Substitutions in a nanobody designed against a Natronomonas DUF7126 family protein

The target is a DUF7126 family protein from Natronomonas sp.

Target sequence: FERFCNVVGVTPDNVTEALEERGADVAHADGTANRPALEEAGIVDADLLVVTDAGLATAITVANDLNPDLRVVIYAHDSVPEAFKGQAGHIIDPELLGSETLAEELV

Starting nanobody sequence, numbered sequentially along the chain: QVQLQESGGGLVQPGGSLRLSCAASGDIFVIVRAGWYRQAPGHQRELVAVKGLLFREDYTESVKGRFTISRDNARKMVYLQMNSLKPEDTAVYYCNARLLGRGSPGRPTDSYWGQGTQVTVSS

Structure prediction before any mutation:
């Protein structure tokens, strides 16, 4: 039994559905994915953070501070600012790897 | 035409070490998942180790702490470091990889097997 805590973004997308189909428990951090939103989504006890909006990459810094054992994947079309690339475990382009394949490799 | 080629097998004494290599060639965009399997005479092929693109790294119980899978994505290489070898490790070792070809981004299409390399551990 594994819990995947967060898709960081505005709405559920096909990566959420793919993760849930494989048994993950997915929660979403609301709004700007700030510290209170991450905590309410359960980041402290999460196994995985998936960031689907490169504009919200600052959430990674906060999430790593709250959960040092957290696994982090950026799954977004846009480039991630250089300052955040070292904090993500992996950066995956949705045009190159589909959400079903990604979910298979995460769960 | 993707091909996997193992190397590094051989005869070794108990307690010794070997490093297996698997070279993936062809029009490969990415190795999504790579693994080592082994088959001893009279036995079913069994998983030894698997390493995914992201976080997955699993070992069969009998090799934990002794074997390490690794990969070099730039060179399309997969490795198995085998330490503290035992006669029970004697088998043909096969590389298996699930690949995305350069012409088919988005989803893996096929998995591939190497021809195998013999590892023999005997006193």
């Amino acid at each position: 039994f594994e819990r995947f805590c967060n898709v960081v973004g505005v709405t559920p997308d096909n990566v959420t559905e793919a993760l849930e189909e494989r048994g993950a428990d997915v929660a979403h951090a609301d709004g700007t994915a700030n510290r209170p939103a991450l905590e309410e989504a359960g980041i402290v006890d999460a196994d995985l953070l998936v960031v689907t909006d490169a504009g919200l990459a600052t959430a990674i810094t906060v999430a790593n501070d709250l959960n040092p054992d957290l696994r982090v994947v950026i799954y977004a079309h846009d480039s991630v600012p250089e300052a955040f690339k070292g904090q993500a475990g992996h950066i995956i382009d949705p045009e190159l790897l589909g959400s079903e394949t990604l979910a298979e490799e995460l769960v | 035409q993707v091909q996997l080629q193992e190397s590094g097998g051989g005869l070794v004494q108990p307690g010794g070490s070997l490093r297996l290599s698997c070279a993936a060639s062809g029009d490969i965009f990415v190795i999504v998942r790579a693994g080592w399997y082994r088959q001893a005479p009279g036995h079913q092929r069994e998983l030894v180790a698997v390493k995914g693109l992201l976080f997955r790294e699993d070992y069969t119980e009998s090799v934990k702490g002794r074997f390490t899978i690794s990969r070099d994505n730039a060179r399309k290489m997969v490795y198995l470091q085998m330490n503290s070898l035992k006669p029970e490790d004697t088998a043909v070792y096969y590389c298996n990889a699930r690949l995305l070809g350069r012409g088919s981004p988005g989803r893996p299409t096929d998995s591939y097997w190497g021809q195998g390399t013999q590892v023999t551990v005997s006193s």

Nothing here rests on binding measurements, and the structures and outcomes alike are computed predictions.

The first variant of the nanobody carries p.Phe29Tyr in CDR1, and predicted binding is essentially unchanged. Either aromatic ring rests against Leu96 in a helix of the target, and the added hydroxyl finds no partner. The starting design remains the running best.

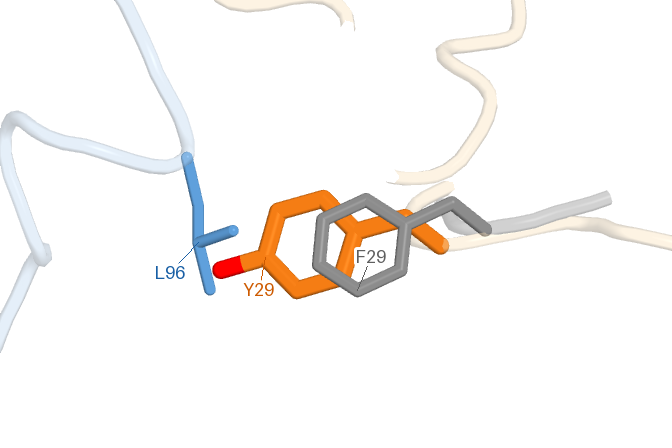
The p.Phe29Tyr site, with the old side chain in gray, the new one in orange and target Leu96 in blue. Throughout, dashed lines are the polar contacts of just the one model drawn; the text follows the consensus of the predictions, so the two can differ.

Combining p.Arg56Gln in CDR2 with p.Arg107Ser in CDR3 is predicted to impair binding. In the running best, binder Arg56 donates a hydrogen bond to the backbone of target Glu104, whereas Arg107 has no lasting contact. The variant cannot be placed reliably on the target. The shorter, neutral glutamine may fail to keep that bond, although the two substitutions are not separated. Neither is retained.

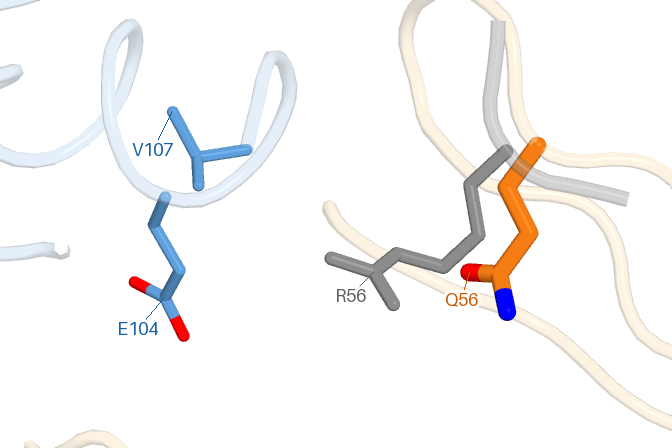
The p.Arg56Gln substitution with target Glu104 and Val107.

With p.Val30Thr and p.Val32Tyr in CDR1 and p.Ser104Asp in CDR3, the nanobody ranks about level with the running best. Binder Val32 touches target Glu105; the larger tyrosine also reaches Thr101 and hydrogen bonds to Glu104 and Glu105. Binder Gly106 gains a backbone hydrogen bond to target Thr101, but binder Arg33 loses its salt bridge to Glu104, so gains and losses may cancel. Binder positions 30 and 104 stay out of steady contact, and the running best stands.

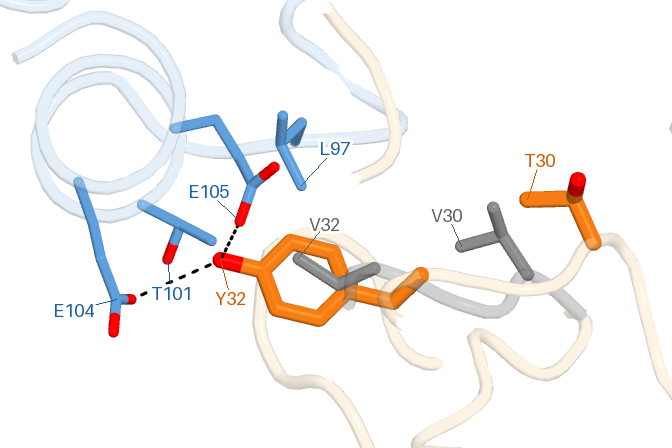
The p.Val32Tyr and p.Val30Thr substitutions with target Leu97, Thr101, Glu104 and Glu105.

For p.Phe55Leu in CDR2 together with p.Arg107Gly in CDR3, predicted affinity is lower. Binder Phe55 lies against target strand residues Leu48, Arg71, Val73 and His90 and the helical Leu106, while binder Arg107 has no steady partner. No dependable binding mode emerges for the variant. Leucine is hydrophobic but plausibly too small to cover this patch as the ring does, though its effect is not isolated. The pair is discarded.

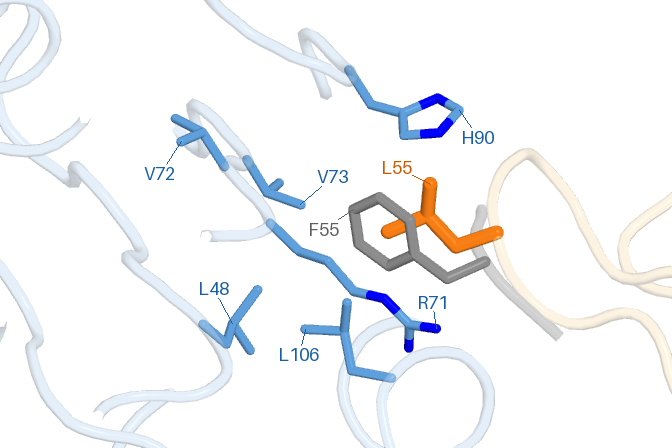
The p.Phe55Leu substitution, overlaid on the earlier design's pose, with target Leu48, Arg71, Val73, His90 and Leu106.

The single substitution p.Leu53Met in CDR2 is predicted to improve binding. The original leucine only grazes target His90, Leu97 and Glu105, whereas methionine settles against Leu97 in a target loop. Its longer, unbranched side chain probably reaches a nonpolar surface that the branched leucine cannot fit closely. This variant becomes the running best.

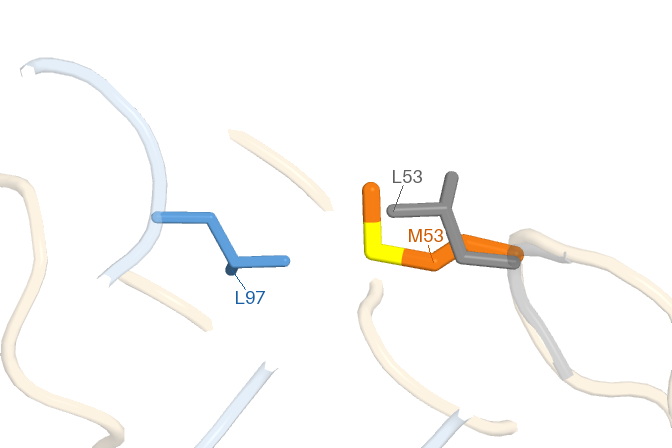
The p.Leu53Met substitution beside target Leu97.

When p.Phe29Val in CDR1 is joined by p.Gly52Lys and p.Phe55Val in CDR2, predicted binding is greatly reduced. Beforehand, binder Phe29 covers target Leu96, binder Gly52 brushes Glu105, and binder Phe55 meets Arg71, Val73, Gly89, His90 and Leu106. The variant's placement is too uncertain to assign contacts. Exchanging both rings for valine would remove much nonpolar surface, and lysine may not fit where glycine sits, but the individual effects are unknown. None is carried forward.

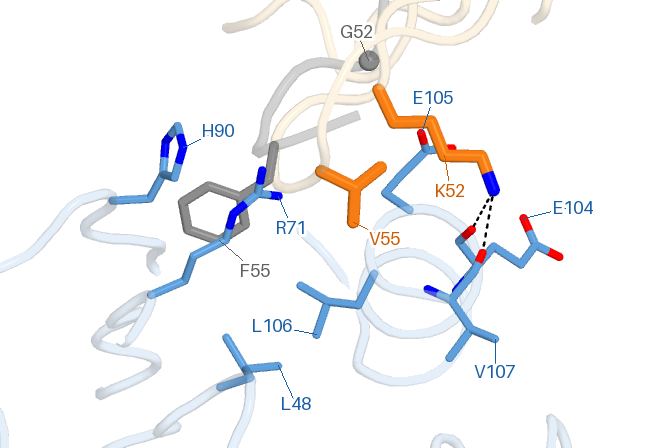
The p.Phe55Val and p.Gly52Lys substitutions with target Leu48, Arg71, His90, Glu105 and Leu106.

A variant with p.Gly101Leu and p.Gly106Arg, both in CDR3, ranks higher than the running best. Binder Gly106 makes a main-chain hydrogen bond with the backbone of target Leu96. Arginine instead bonds to the backbone of target Pro94 and lies along Glu95 and Leu96, a setting that suits a long aliphatic stem with a positive tip. Binder position 101 has no steady contact in either form, so the arginine is the likelier contributor, although the leucine could influence loop shape. Both enter the running best.

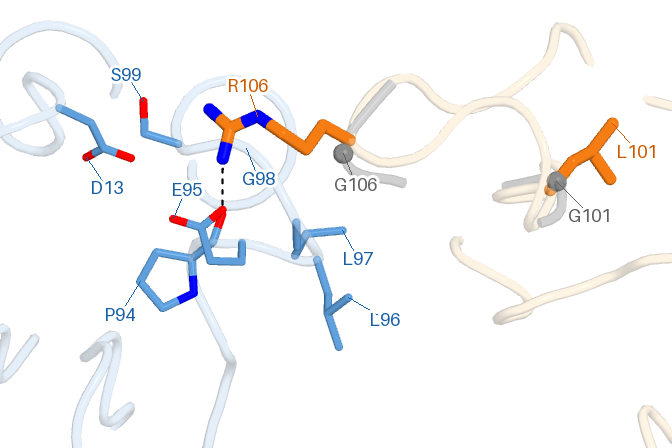
The p.Gly106Arg and p.Gly101Leu substitutions with target Asp13 and the segment from Pro94 to Ser99.

Pairing p.Phe55Leu in CDR2 with p.Leu100Ile in CDR3 gives a much lower predicted affinity. In the running best, binder Phe55 sits against target Arg71, Val73, His90 and Leu106, while binder Leu100 merely skims Leu96 and Leu97. The variant yields no convincing complex and is set aside. The recurrence of a loss with different accompanying substitutions strengthens the inference that position 55 needs its aromatic ring.

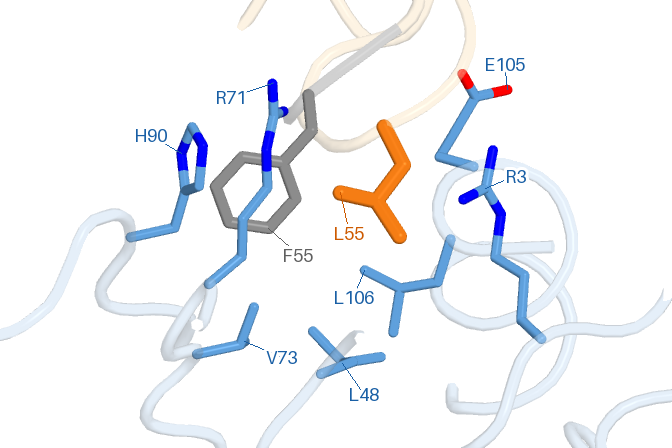
The p.Phe55Leu substitution with target Leu48, Arg71, Val73, His90 and Leu106.

Together, p.Val32His and p.Arg33Leu in CDR1 and p.Arg106Pro in CDR3 are predicted to impair binding severely. Binder Val32 and Arg33 both contact target Glu105, the arginine through a salt bridge, and binder Arg106 bonds to the backbone of target Pro94. New contacts cannot be determined with confidence. Leucine cannot pair with a carboxylate and proline cannot donate a hydrogen bond, so several losses may add up. The running best is kept.

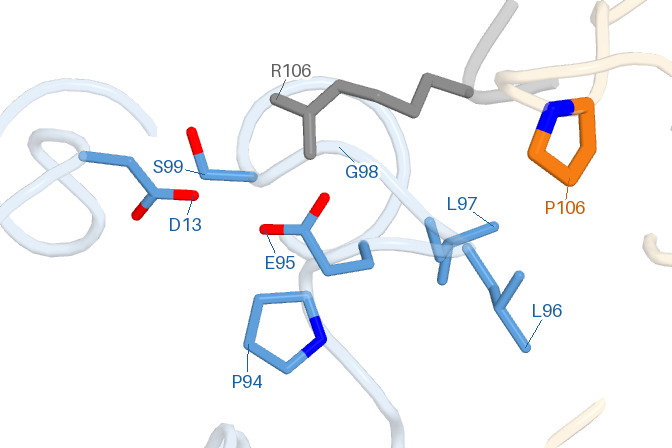
The p.Arg106Pro substitution, overlaid on the earlier design's pose, with target Asp13 and Pro94 to Ser99.

After p.Leu99Ile in CDR3, predicted binding is about the same. Neither isomer engages the target steadily, which is consistent with a neutral exchange of similar side chains. The binder keeps Leu99.

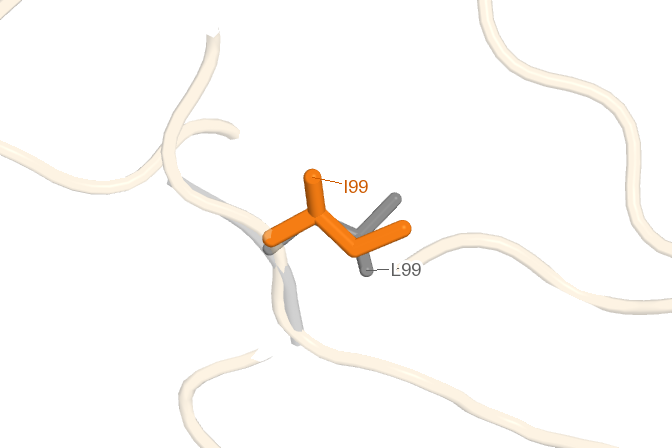
The p.Leu99Ile site, with no target residue near enough to be drawn.

The variant bearing p.Leu54Phe in CDR2 and p.Leu100Gly in CDR3 ranks lower. Binder Leu54 makes a backbone hydrogen bond to target His90 and nestles among His90, Ile92, Glu105 and Leu106. Phenylalanine additionally reaches target Val73 and Leu102, but the hydrogen bond disappears and neighbouring binder Phe55 loses Val73 and His90. The larger ring therefore seems to compete with its neighbour for space. Glycine at binder position 100 also gives up a marginal contact with target Leu96 and Leu97 and may contribute. Both substitutions are dropped.

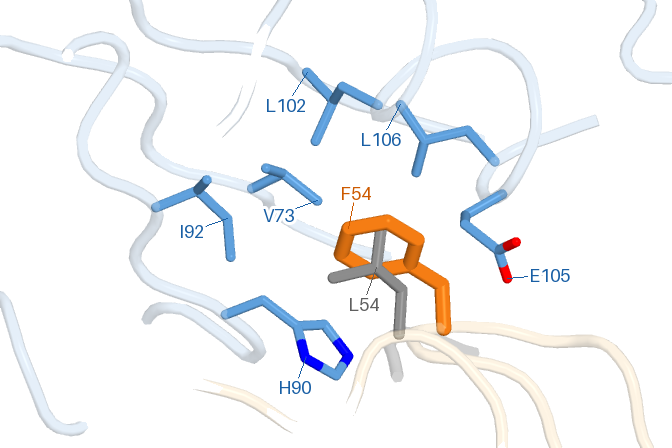
The p.Leu54Phe substitution with target Val73, His90, Ile92, Leu102, Glu105 and Leu106.

With p.Leu54Ile in CDR2 and p.Arg98Glu in CDR3, predicted binding is sharply reduced. Binder Arg98 forms a salt bridge with target Glu104, so reversing its charge would set two carboxylates against each other. Isoleucine, which branches nearer the backbone, might also disturb the fit of binder position 54 against target His90 and Ile92. Without a reliable model of the variant complex, either or both may be responsible, and neither is adopted.

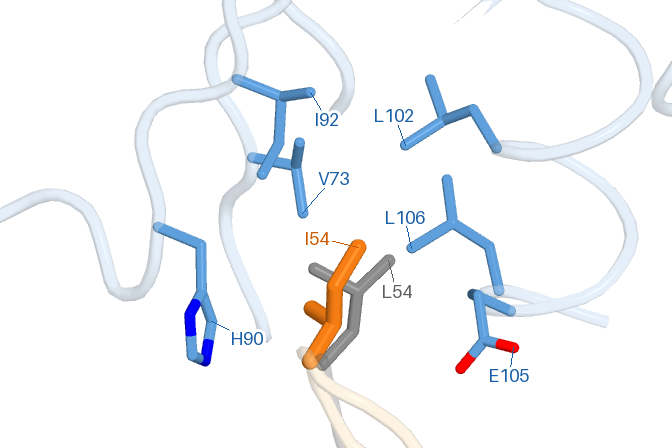
The p.Leu54Ile substitution with target Val73, His90, Ile92, Leu102, Glu105 and Leu106.

On its own, p.Leu100Val in CDR3 leaves predicted affinity roughly unchanged. Valine, like leucine, makes only glancing contact with target Leu96 and Leu97. A main-chain hydrogen bond appears between binder Arg106 and target Gly98 without evident benefit, and the running best retains Leu100.

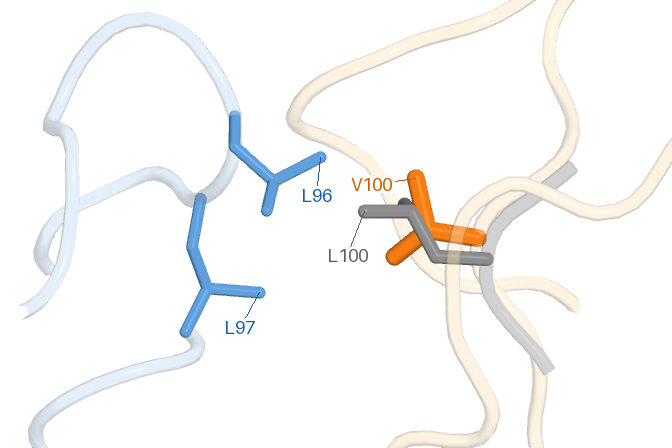
The p.Leu100Val substitution beside target Leu96 and Leu97.

Introducing p.Val32Tyr in CDR1 with p.Arg106Pro in CDR3 lowers predicted affinity. Tyrosine adds target Thr101 to the existing Glu105 contact, this time without hydrogen bonds. Proline still touches target Leu96 but lacks the arginine's contact with Glu95 and its bond to the Pro94 backbone. Because Tyr32 is tolerated in an earlier combination, the proline is the more probable cause. The running best is unaltered.

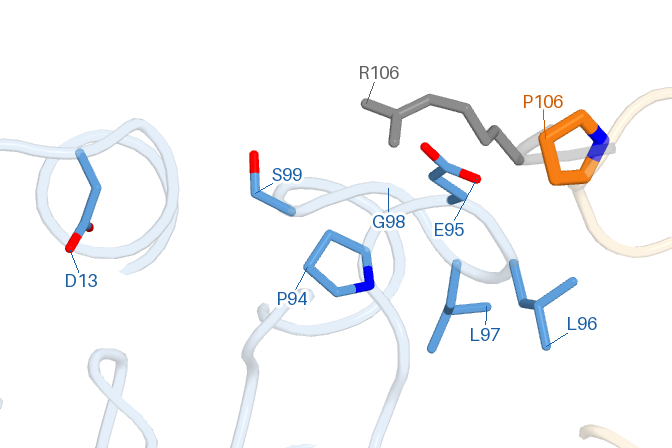
The p.Arg106Pro substitution with target Asp13 and Pro94 to Ser99.

A variant carrying only p.Arg33Tyr in CDR1 ranks far lower. Binder Arg33 lies against target Glu105 and forms a salt bridge with it; with tyrosine there, the nanobody has no well-defined position on the target. The loss can be assigned to this one substitution, and it suggests that a bulky, polar but uncharged side chain cannot replace a positive charge beside the acidic helix. Arg33 stays.

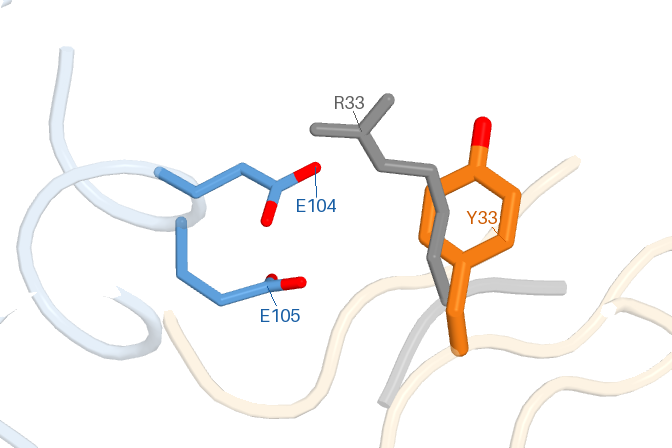
The p.Arg33Tyr substitution with target Glu104 and Glu105.

The CDR1 pair p.Phe29Lys and p.Val32Glu is predicted to impair binding strongly. The original binder residues rest on target Leu96 and Glu105, respectively, and the variant gives no trustworthy arrangement to compare. Lysine would bring a charge to a nonpolar contact, and glutamate would face another glutamate. Either mismatch could explain the result, and the pair is rejected.

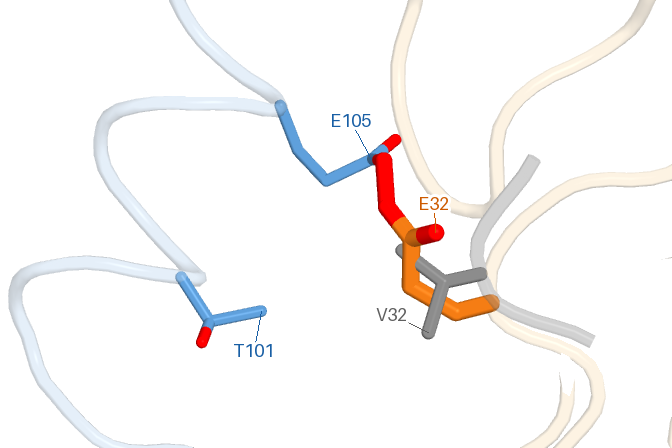
The p.Val32Glu substitution with target Thr101 and Glu105.

For p.Arg102Pro combined with p.Thr109Pro, both in CDR3, predicted affinity is higher. Neither original residue contacts the target steadily, nor does the new Pro102. Binder Pro109 takes over the contact with target Thr101 from binder Pro108, an exchange that hardly explains the gain. The prolines may restrict the loop to a suitable conformation, but this is conjecture. Both are carried into the running best.

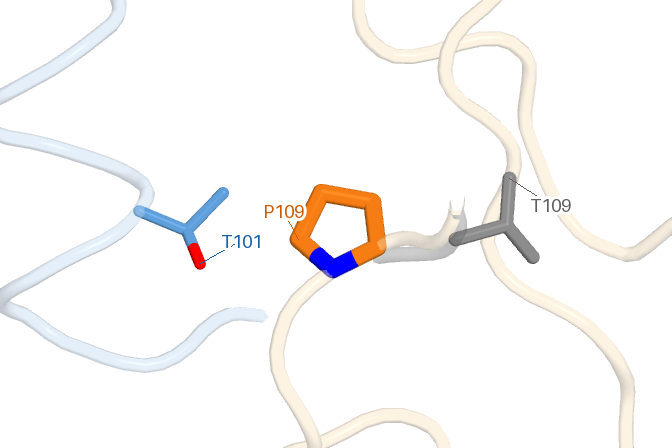
The p.Thr109Pro substitution beside target Thr101.

With p.Asp58Glu in CDR2 and p.Ser104Asp and p.Arg107Gly in CDR3, predicted binding is improved. None of these binder positions has a steady contact beforehand, and afterwards only Gly107 lightly touches target Thr101. Elsewhere, binder Val32 gains contact with Thr101, while binder Arg56 loses a hydrogen bond to the backbone of target Val107. These small shifts neither account for the result nor single out one substitution. All three join the running best.

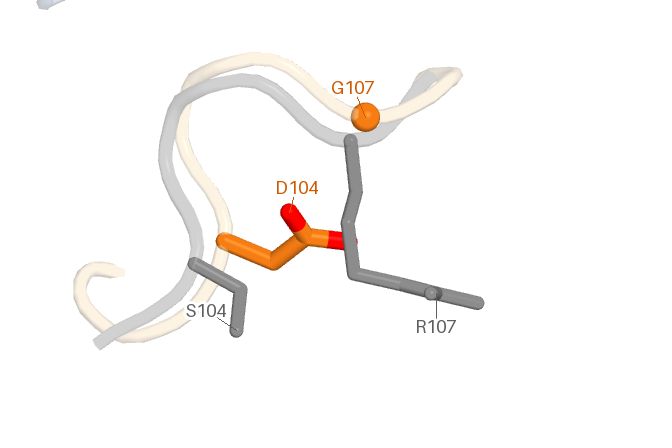
The p.Arg107Gly and p.Ser104Asp sites, with no target residue near enough to be drawn.

This variant is the best overall; it ranks far higher than the starting design, and its interface is predicted with confidence. It carries p.Leu53Met, p.Asp58Glu, p.Gly101Leu, p.Arg102Pro, p.Ser104Asp, p.Gly106Arg, p.Arg107Gly and p.Thr109Pro.

Final nanobody sequence: QVQLQESGGGLVQPGGSLRLSCAASGDIFVIVRAGWYRQAPGHQRELVAVKGMLFREEYTESVKGRFTISRDNARKMVYLQMNSLKPEDTAVYYCNARLLLPGDPRGPPDSYWGQGTQVTVSS

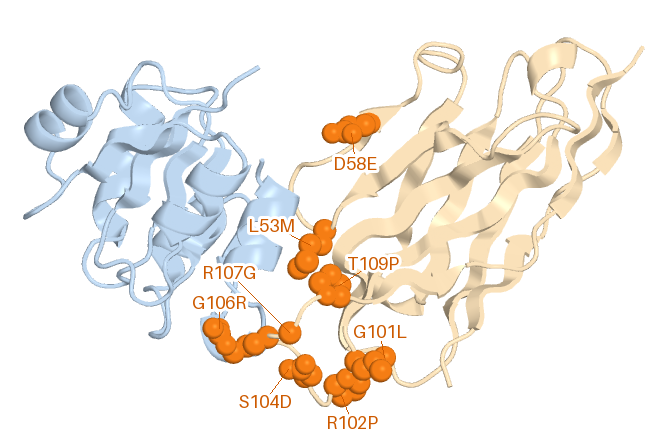
The whole final complex, with the target in pale blue, the binder in pale orange and side chains that differ from the start as orange spheres.

Against this target, the predictions favor a hydrophobic CDR2 with closely matched side-chain shapes. Binder Phe55 spreads an aromatic ring over the target strands around Arg71, Val73 and His90, binder Leu54 fits beside it against Ile92 and Leu106, and the flexible binder Met53 reaches Leu97. They also favor positive charge facing target Glu104 and Glu105, supplied by binder Arg33 and Arg98, with binder Arg56 bonding to the Glu104 backbone.

Around this core, the favored design places nonpolar binder residues Phe29 and Pro105 on target Leu96, and binder Val32 and Pro109 on target Thr101, while binder Arg106 provides a long hydrogen-bond donor for the target Pro94 backbone. Conservative substitutions at binder positions 29, 99 and 100 make little difference, whereas some combinations at loop positions with little direct contact help. The predictions argue against losing the charge at binder position 33. On the less direct evidence of combined substitutions, they also disfavor a smaller side chain at 55, a bulkier or differently branched one at 54, proline at 106, and acidic residues at 32 or 98, opposite the target's glutamates.